Side-chain changes in a nanobody modelled against phosphocarrier protein HPr

The target was phosphocarrier protein HPr from a Gammaproteobacteria bacterium: MSEPMVIRHCCKIVNNHGLHTRSAAAIVELAKRFQCSIVLSSDKGESDATDMLRLMLLEASIDKEICIEASGEGAKEAVIAMTELIETGFGE

The starting binder was this nanobody, numbered sequentially along its chain: QVQLQESGGGSVQAGGSLTLSCAASGYTSSIDVMGWFRQAPGKENEGVAAIGYTGRVTTYADSVKGRFTISRDNAKDTVYLRMNSLKPEDTAIYYCASQDKVVWSYDEYDYWGQGTQVTVSS

All structures and effects described here were computed, and none was measured.

1. The first design combined Lys101→Phe and Tyr109→Phe in the binder's CDR3. Lys101 had formed a salt bridge with target Glu65, while Tyr109 only grazed target Pro4. The result was a large predicted loss, and the starting nanobody remained the working design. The model could not place the variant reliably. Phenylalanine offers neither lysine's charge nor tyrosine's hydroxyl, but which omission mattered could not be determined.

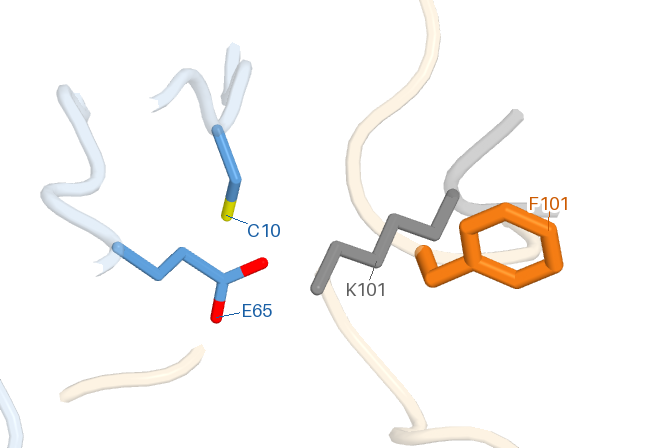
Lys101→Phe laid onto the earlier pose beside target Cys10 and Glu65, with the old side chain in gray, the new one in orange and target residues in blue. Here and below, any dashes link polar atoms that lie close in one sampled model; the description keeps to bonds found in a majority of the models.

2. Val57→Ile in CDR2 was paired with Tyr106→Trp in CDR3. Val57 had rested against target Val6, Val39, Glu69, Ala70 and Ser71, and Tyr106 against target Met5, Ile7 and Lys76. Predicted affinity rose, and this became the working design. Ile57 kept valine's contacts and added target Ser37. Trp106 left Met5, reached Val79 and Ile80 on the target's helix, and hydrogen-bonded to the backbone of target Arg8. Both larger side chains probably filled the surface better, with the indole also supplying a well-placed donor, though their contributions were not separated.

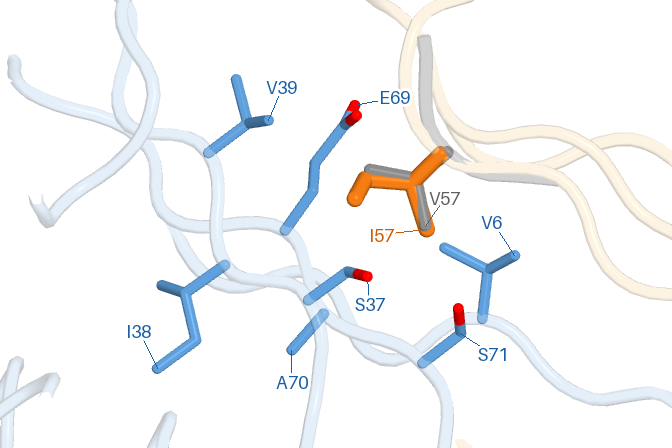
Val57→Ile among target Val6, Ser37, Ile38, Val39, Glu69, Ala70 and Ser71.

3. The next changes were Val33→Trp in CDR1 and Thr54→Gln in CDR2. Val33 had touched target Val6 and Arg8. Thr54 had lain against target Glu46 and Glu69, making backbone and side-chain hydrogen bonds with the latter. The pair was predicted to diminish binding sharply and was discarded. No dependable complex emerged. Either longer side chain may have crowded a place where a compact one fitted closely.

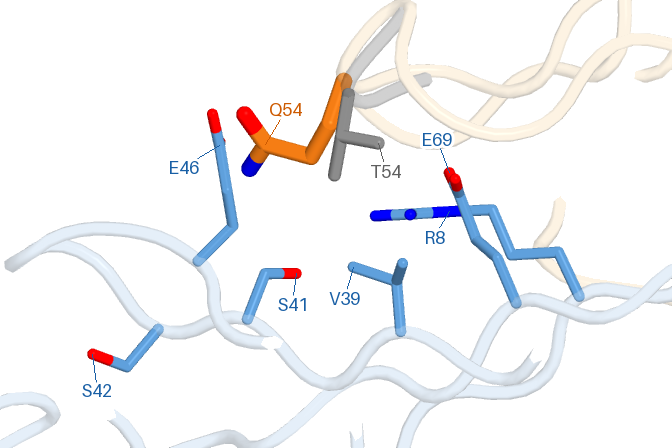
Thr54→Gln superimposed on the earlier pose, near target Arg8, Val39, Ser41, Glu46 and Glu69.

4. Thr59→Asp was tested alone. This CDR2 threonine had packed against Pro4 and Met5 in the target's N-terminal loop. The change gave a predicted gain and was carried into the working design. Asp59 retained both contacts and added a hydrogen bond to the Met5 backbone. Nearby, binder Ala50 met target Val6, and binder Thr58 gained a backbone hydrogen bond with target Ser71. A short carboxylate is a good acceptor for an exposed backbone NH, and this link may have settled CDR2 against the target.

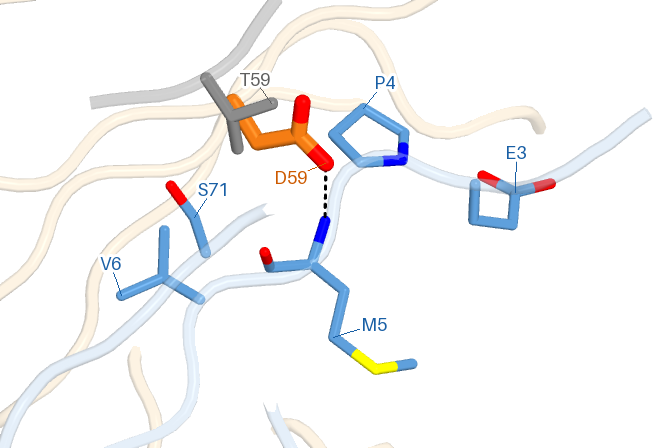
Thr59→Asp with target Glu3, Pro4, Met5, Val6 and Ser71.

5. Ile51→Val shortened a CDR2 residue that made only glancing contact with target Val6. Predicted affinity held steady, and the working design kept isoleucine. Val51 brushed Val6 just as lightly, suggesting that the removed carbon had contributed little to the interface.

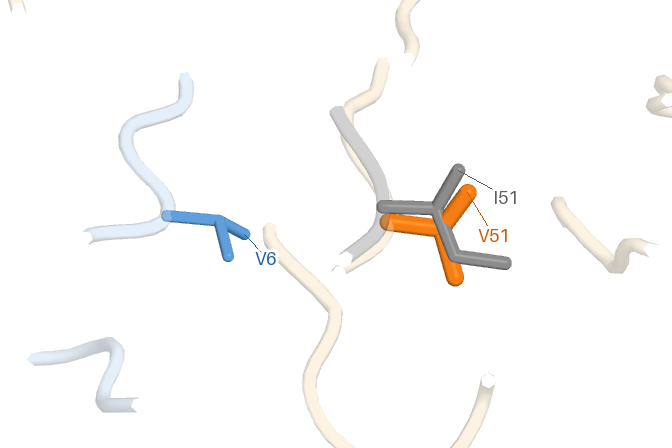
Ile51→Val beside target Val6.

6. Arg56→Lys exchanged one positive side chain for another in CDR2, where arginine had leaned on target Glu46. There was no appreciable predicted effect, and Arg56 stayed. Lysine made the same contact, so either long, basic residue appeared to suit this acidic part of the target.

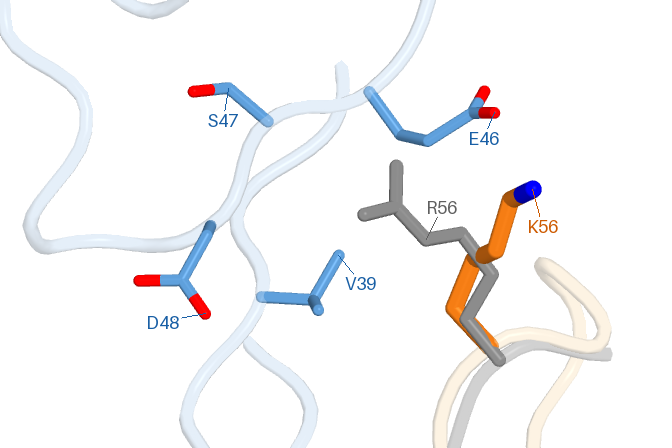
Arg56→Lys near target Val39, Glu46, Ser47 and Asp48.

7. Two CDR2 neighbours were changed together, Thr58→Glu and Asp59→Trp. Thr58 had made the backbone hydrogen bond with target Ser71, and Asp59 had touched target Pro4 and Met5 while bonding to the Met5 backbone. Predicted affinity fell steeply, and neither change was kept. Glu58 only skimmed target Val6 and Ser71, and Trp59 lay against target Ser2 and Met5. Both hydrogen bonds were gone, and the added bulk apparently did not compensate.

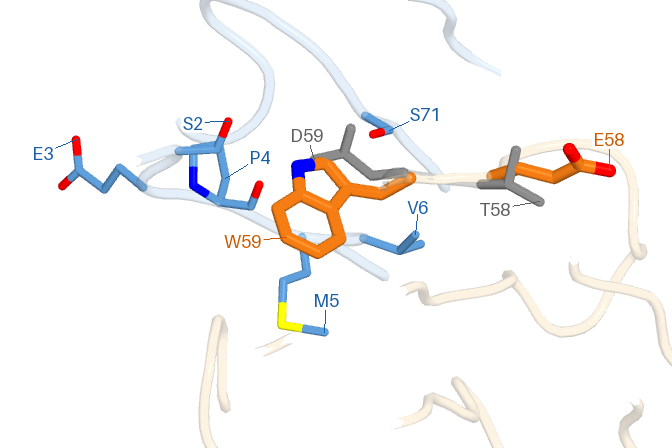
Asp59→Trp and Thr58→Glu with target Ser2 through Val6 and Ser71.

8. Thr54→Ser removed a single methyl group from the CDR2 residue that packed against target Glu46 and Glu69 and hydrogen-bonded to Glu69. A predicted loss followed, so threonine was retained. Ser54 preserved both hydrogen bonds but no longer packed against either glutamate. The hydroxyl alone therefore seemed insufficient. The methyl probably filled space against the glutamates' carbon chains and may have helped orient the hydroxyl.

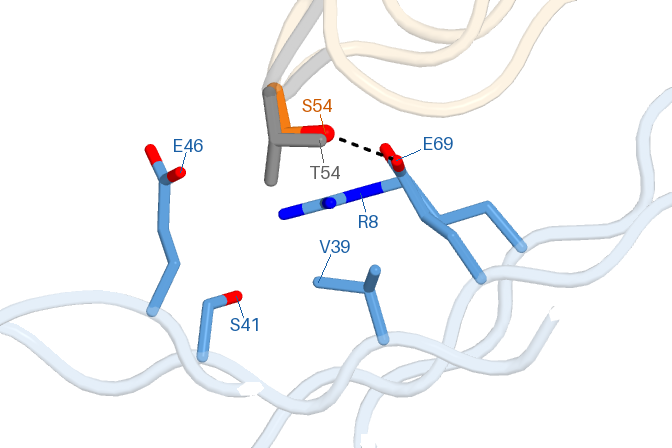
Thr54→Ser among target Arg8, Val39, Ser41, Glu46 and Glu69.

9. Gly52→Trp replaced the smallest residue with the largest, at a CDR2 position in faint contact with target Val6 and Glu69. The change was predicted to diminish binding greatly and was dropped. The variant had no reliable bound arrangement. Glycine's sparse contacts evidently did not indicate free space: an indole here would probably collide with the target or distort CDR2.

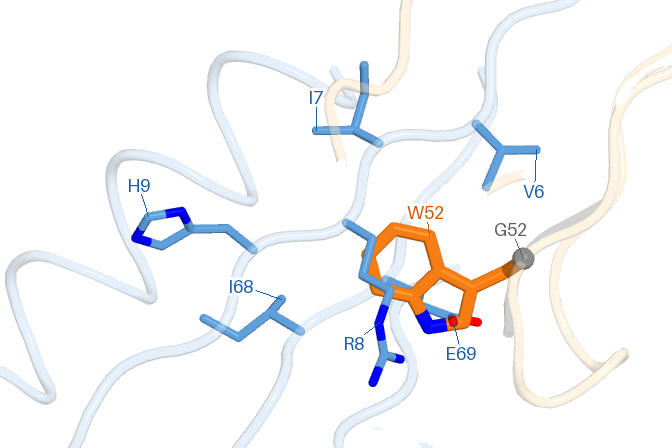
Gly52→Trp laid onto the earlier pose, with target Val6 through His9, Ile68 and Glu69.

10. This design carried Asp59→Thr, restoring the starting residue, and Trp106→Phe. Asp59 had bonded to the backbone of target Met5. Trp106 had bonded to that of target Arg8 while covering target Ile7, Lys76 and Val79. The predicted loss was large, and the working design stood. Thr59 still touched target Pro4 and Met5 but made no hydrogen bond, and the Ala50 and Thr58 contacts that had arrived with aspartate disappeared. Phe106, smaller and lacking a donor, kept only Ile7 and Lys76, while binder Trp104 picked up Val79. The reversion probably explained some of the loss, in keeping with design 4, and the missing indole may have added to it.

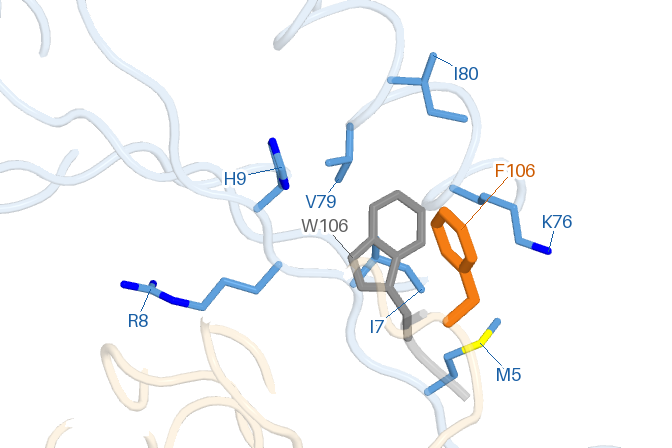
Trp106→Phe with target Met5, Ile7, Arg8, His9, Lys76, Val79 and Ile80.

11. Ile51→Leu and Asp59→Glu were two conservative changes in CDR2. Ile51 had grazed target Val6, and Asp59 had held the target's loop at Pro4 and Met5. Predicted affinity dropped markedly, and both were set aside. Leu51 remained marginal to the interface. Glu59 touched Pro4 but hydrogen-bonded to target Ser71 instead of Met5. Binder Ala50 shifted from Val6 to Pro4, Thr54 lost its packing on target Glu69, and Thr58 lost its bond to Ser71. The longer acid may have displaced CDR2, although an effect of leucine could not be excluded.

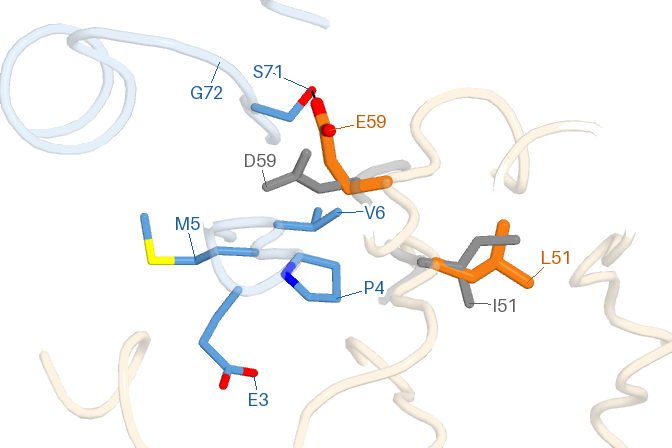
Asp59→Glu and Ile51→Leu with target Glu3 through Val6, Ser71 and Gly72.

12. Thr54→Asn was combined with Lys101→Met. Thr54 had been closely engaged with target Glu46 and Glu69, whereas Lys101 had no persistent target contact in the working design. The outcome was a large predicted loss, and the pair was not adopted. Asn54 lost the hydrogen bonds and only brushed target Ser41, Glu46 and Glu69, while binder Ile57 came away from target Glu69 and Ala70. Met101 made no lasting contact either. These shifts pointed toward position 54, where an amide may fit less well than threonine's hydroxyl and methyl, but the changes were not isolated.

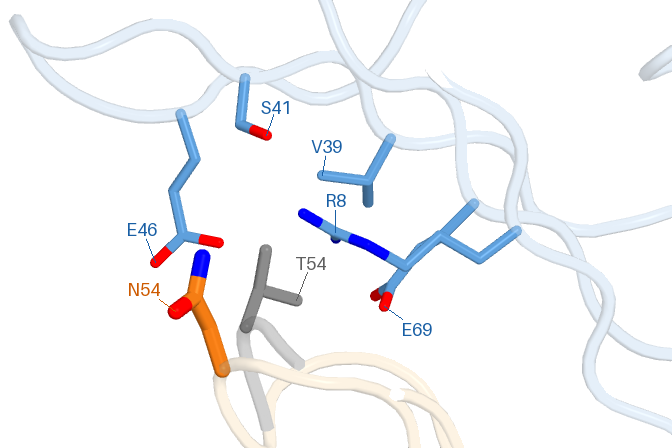
Thr54→Asn near target Arg8, Val39, Ser41, Glu46 and Glu69.

13. Ala50→Asp introduced an acid at the start of CDR2, where alanine had sat against target Val6. Predicted affinity fell, and Ala50 stayed. Asp50 touched target Pro4, Met5 and Val6 and hydrogen-bonded to the backbone of the last two. Binder Asp59, however, lost its own bond to Met5 and gained contact with target Ser71. The two carboxylates probably competed for the same stretch of backbone, and the cost of burying another charge may have outweighed the new bonds.

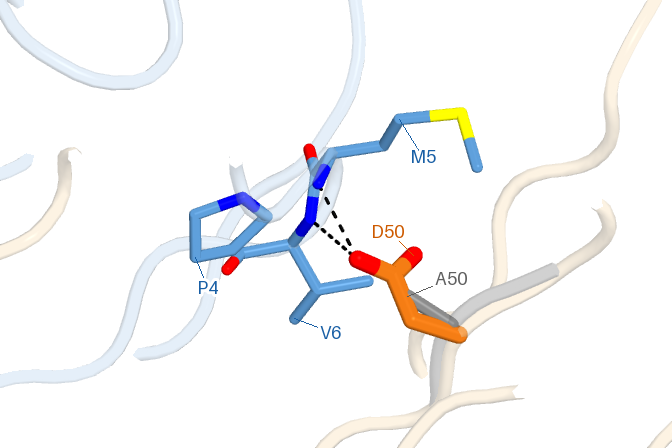
Ala50→Asp against target Pro4, Met5 and Val6.

14. Arg56→Val and Asp59→Trp replaced two charged CDR2 residues with hydrophobic ones. Arg56 had touched target Glu46, and Asp59 had contacted target Pro4 and Met5, including the backbone hydrogen bond. The combination was predicted to diminish binding and was not retained. Val56 packed against target Val39 and Glu46. Trp59 contacted only Met5, which also met binder Phe37, Ala50 and Tyr109. As in design 7, extra nonpolar contact did not appear to replace aspartate's hydrogen bond, though valine's share in the result was unknown.

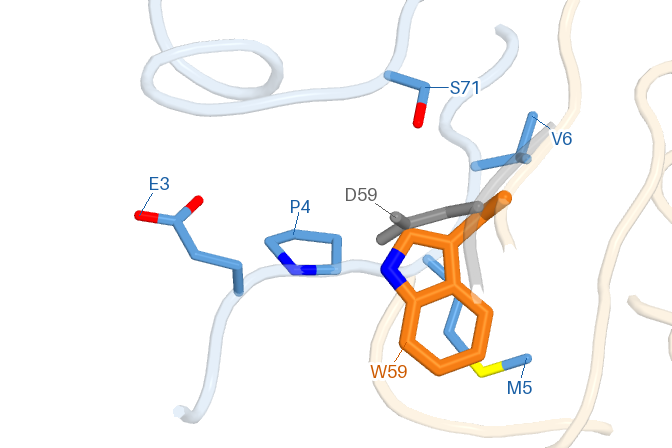
Asp59→Trp with target Glu3, Pro4, Met5, Val6 and Ser71.

15. Tyr53→Arg in CDR2 was made with Val102→Asn in CDR3. Tyr53 had lain against target Arg8 and formed a backbone hydrogen bond with target Glu69, while Val102 had no consistent partner. The pair was predicted to boost binding and became the working design. Arg53 reproduced tyrosine's contacts despite sharing Arg8's charge, and Asn102 hydrogen-bonded to the backbone of target Cys10. An amide suits exposed backbone on a strand, making that bond a plausible source of the gain, but neither change was tested alone.

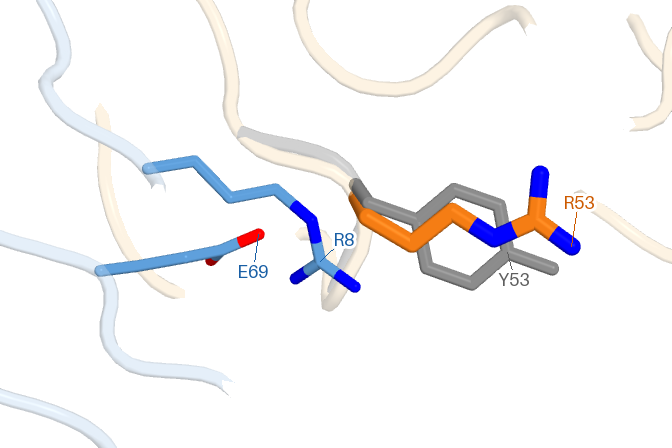
Tyr53→Arg with target Arg8 and Glu69.

16. Arg53→Lys and Ile57→Pro both fell in CDR2. Arg53 had engaged target Arg8 and Glu69, and Ile57 had spanned target Val6, Ser37, Val39, Glu69, Ala70 and Ser71. Predicted affinity fell heavily, leaving the working design unaltered. Lys53 kept arginine's contacts, but Pro57 retained only Val39 and Glu69. Elsewhere, binder Asp59 and Ala61 gained contact with target Met5 and Pro4 respectively, and target Ile80 passed from binder Trp104 to Trp106. Proline was the likelier cause, since its ring covers less surface and constrains the backbone.

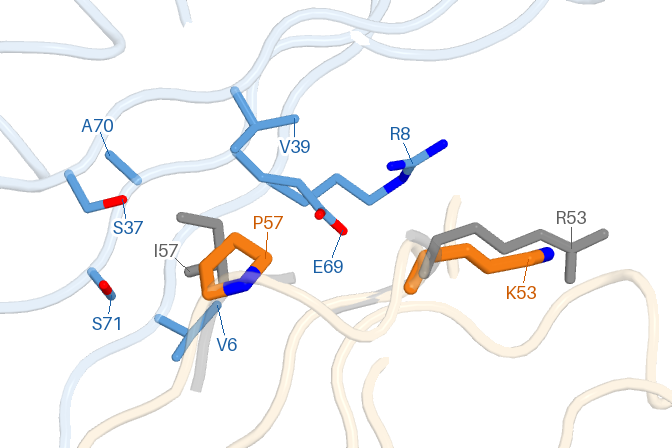
Ile57→Pro and Arg53→Lys among target Val6, Arg8, Ser37, Val39, Glu69, Ala70 and Ser71.

17. Arg56→Lys was repeated, this time with Lys101→Arg. In the current working design, Arg56 had packed against target Val39 and Glu46 and formed a salt bridge with target Asp48, while Lys101 had skimmed target Cys10 and Glu65. Predicted affinity was essentially unchanged, and neither change was carried forward. Lys56 kept only Glu46, and binder Ile57 added target Ile38. Arg101 formed a salt bridge with Glu65 but also approached the positive target Arg8. These effects may have offset one another, or each may have been small.

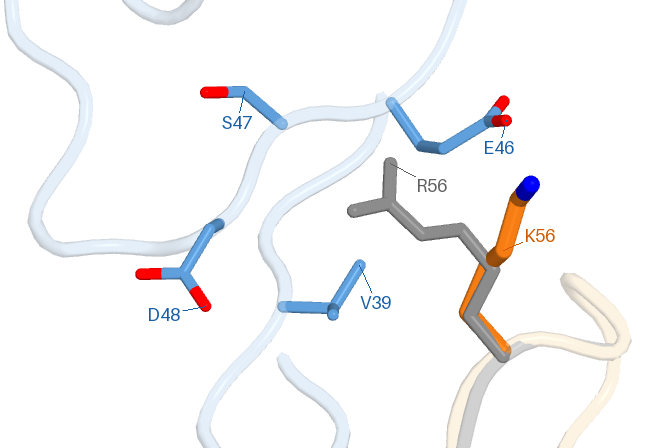
Arg56→Lys beside target Val39, Glu46, Ser47 and Asp48.

18. Ile51→Val was paired with Lys101→Arg. Both original residues had been peripheral, Ile51 near target Val6 and Lys101 near target Cys10 and Glu65. Neither a gain nor a loss was predicted, and the working design stood. Val51 still only grazed Val6, and target Ile80 moved from binder Trp104 to Trp106. Arg101 again bridged to Glu65 close to target Arg8. Since Val51 alone had been neutral, arginine probably offered no net benefit, with repulsion perhaps cancelling attraction.

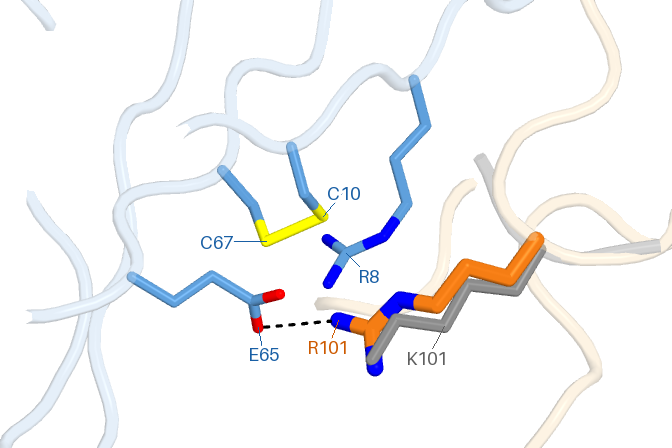
Lys101→Arg among target Arg8, Cys10, Glu65 and Cys67.

19. Gly52→Asp and Thr58→Ser were introduced together in CDR2. Gly52 had lightly touched target Val6 and Glu69, and Thr58 had made a backbone hydrogen bond with target Ser71. A large predicted loss resulted, and both changes were discarded. The model found no trustworthy placement. Together with design 9, this suggested that position 52 had little room for a side chain, and aspartate would also bring negative charge toward Glu69. Serine's contribution remained unresolved.

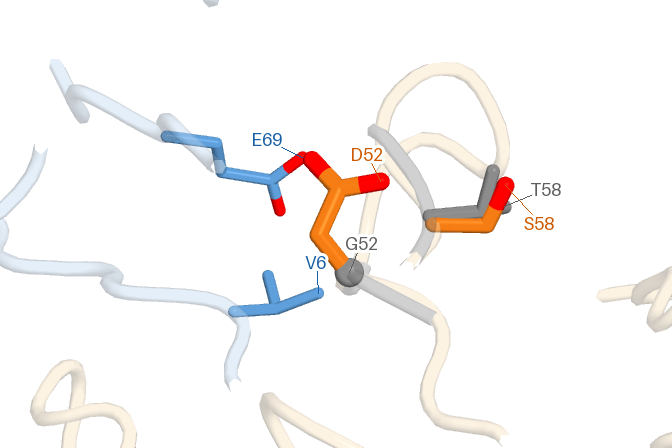
Gly52→Asp and Thr58→Ser superimposed on the earlier pose, with target Val6 and Glu69.

The best design overall was design 15, which carried Tyr53→Arg, Val57→Ile, Thr59→Asp, Val102→Asn and Tyr106→Trp. It showed a large predicted gain over the starting nanobody, and its interface was modelled with confidence. Its sequence was: QVQLQESGGGSVQAGGSLTLSCAASGYTSSIDVMGWFRQAPGKENEGVAAIGRTGRITDYADSVKGRFTISRDNAKDTVYLRMNSLKPEDTAIYYCASQDKNVWSWDEYDYWGQGTQVTVSS

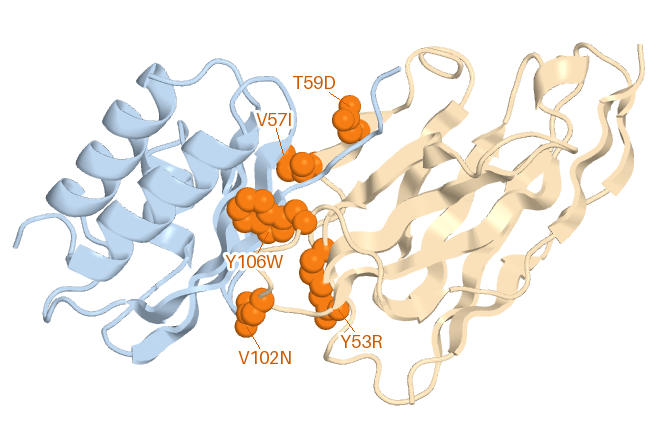
The whole final complex, with the target in pale blue, the binder in pale orange and side chains that differ from the start as orange spheres.

Overall, the predictions favored a binder that hydrogen-bonded to the target's backbone while packing closely beside those bonds. Binder Asp59 reached the backbone of target Met5, Trp106 that of Arg8 and Asn102 that of Cys10, although only aspartate's benefit was isolated. CDR2 was best served by threonine at 54, with both hydroxyl and methyl against target Glu69, and by a branched hydrophobic residue at 57, across target Val6, Val39 and Ala70. Binder Arg53 and Thr58 added backbone hydrogen bonds with target Glu69 and Ser71. In CDR3, the large aromatic rings of Trp104 and Trp106 covered the target's strand at Ile7 and His9 and its helix from Lys76 to Thr83. In CDR1, Asp32 paired with target Arg8, and Val33 rested on target Val6.

Valine at binder position 51 and exchanges between lysine and arginine at 56 and 101 made little predicted difference. The predictions argued against tryptophan or aspartate in place of Gly52, serine at 54, and a second acid at 50. On the less certain evidence of paired changes, they also disfavored amides at 54, proline at 57, phenylalanine at 106, and any longer or bulkier substitute for Asp59.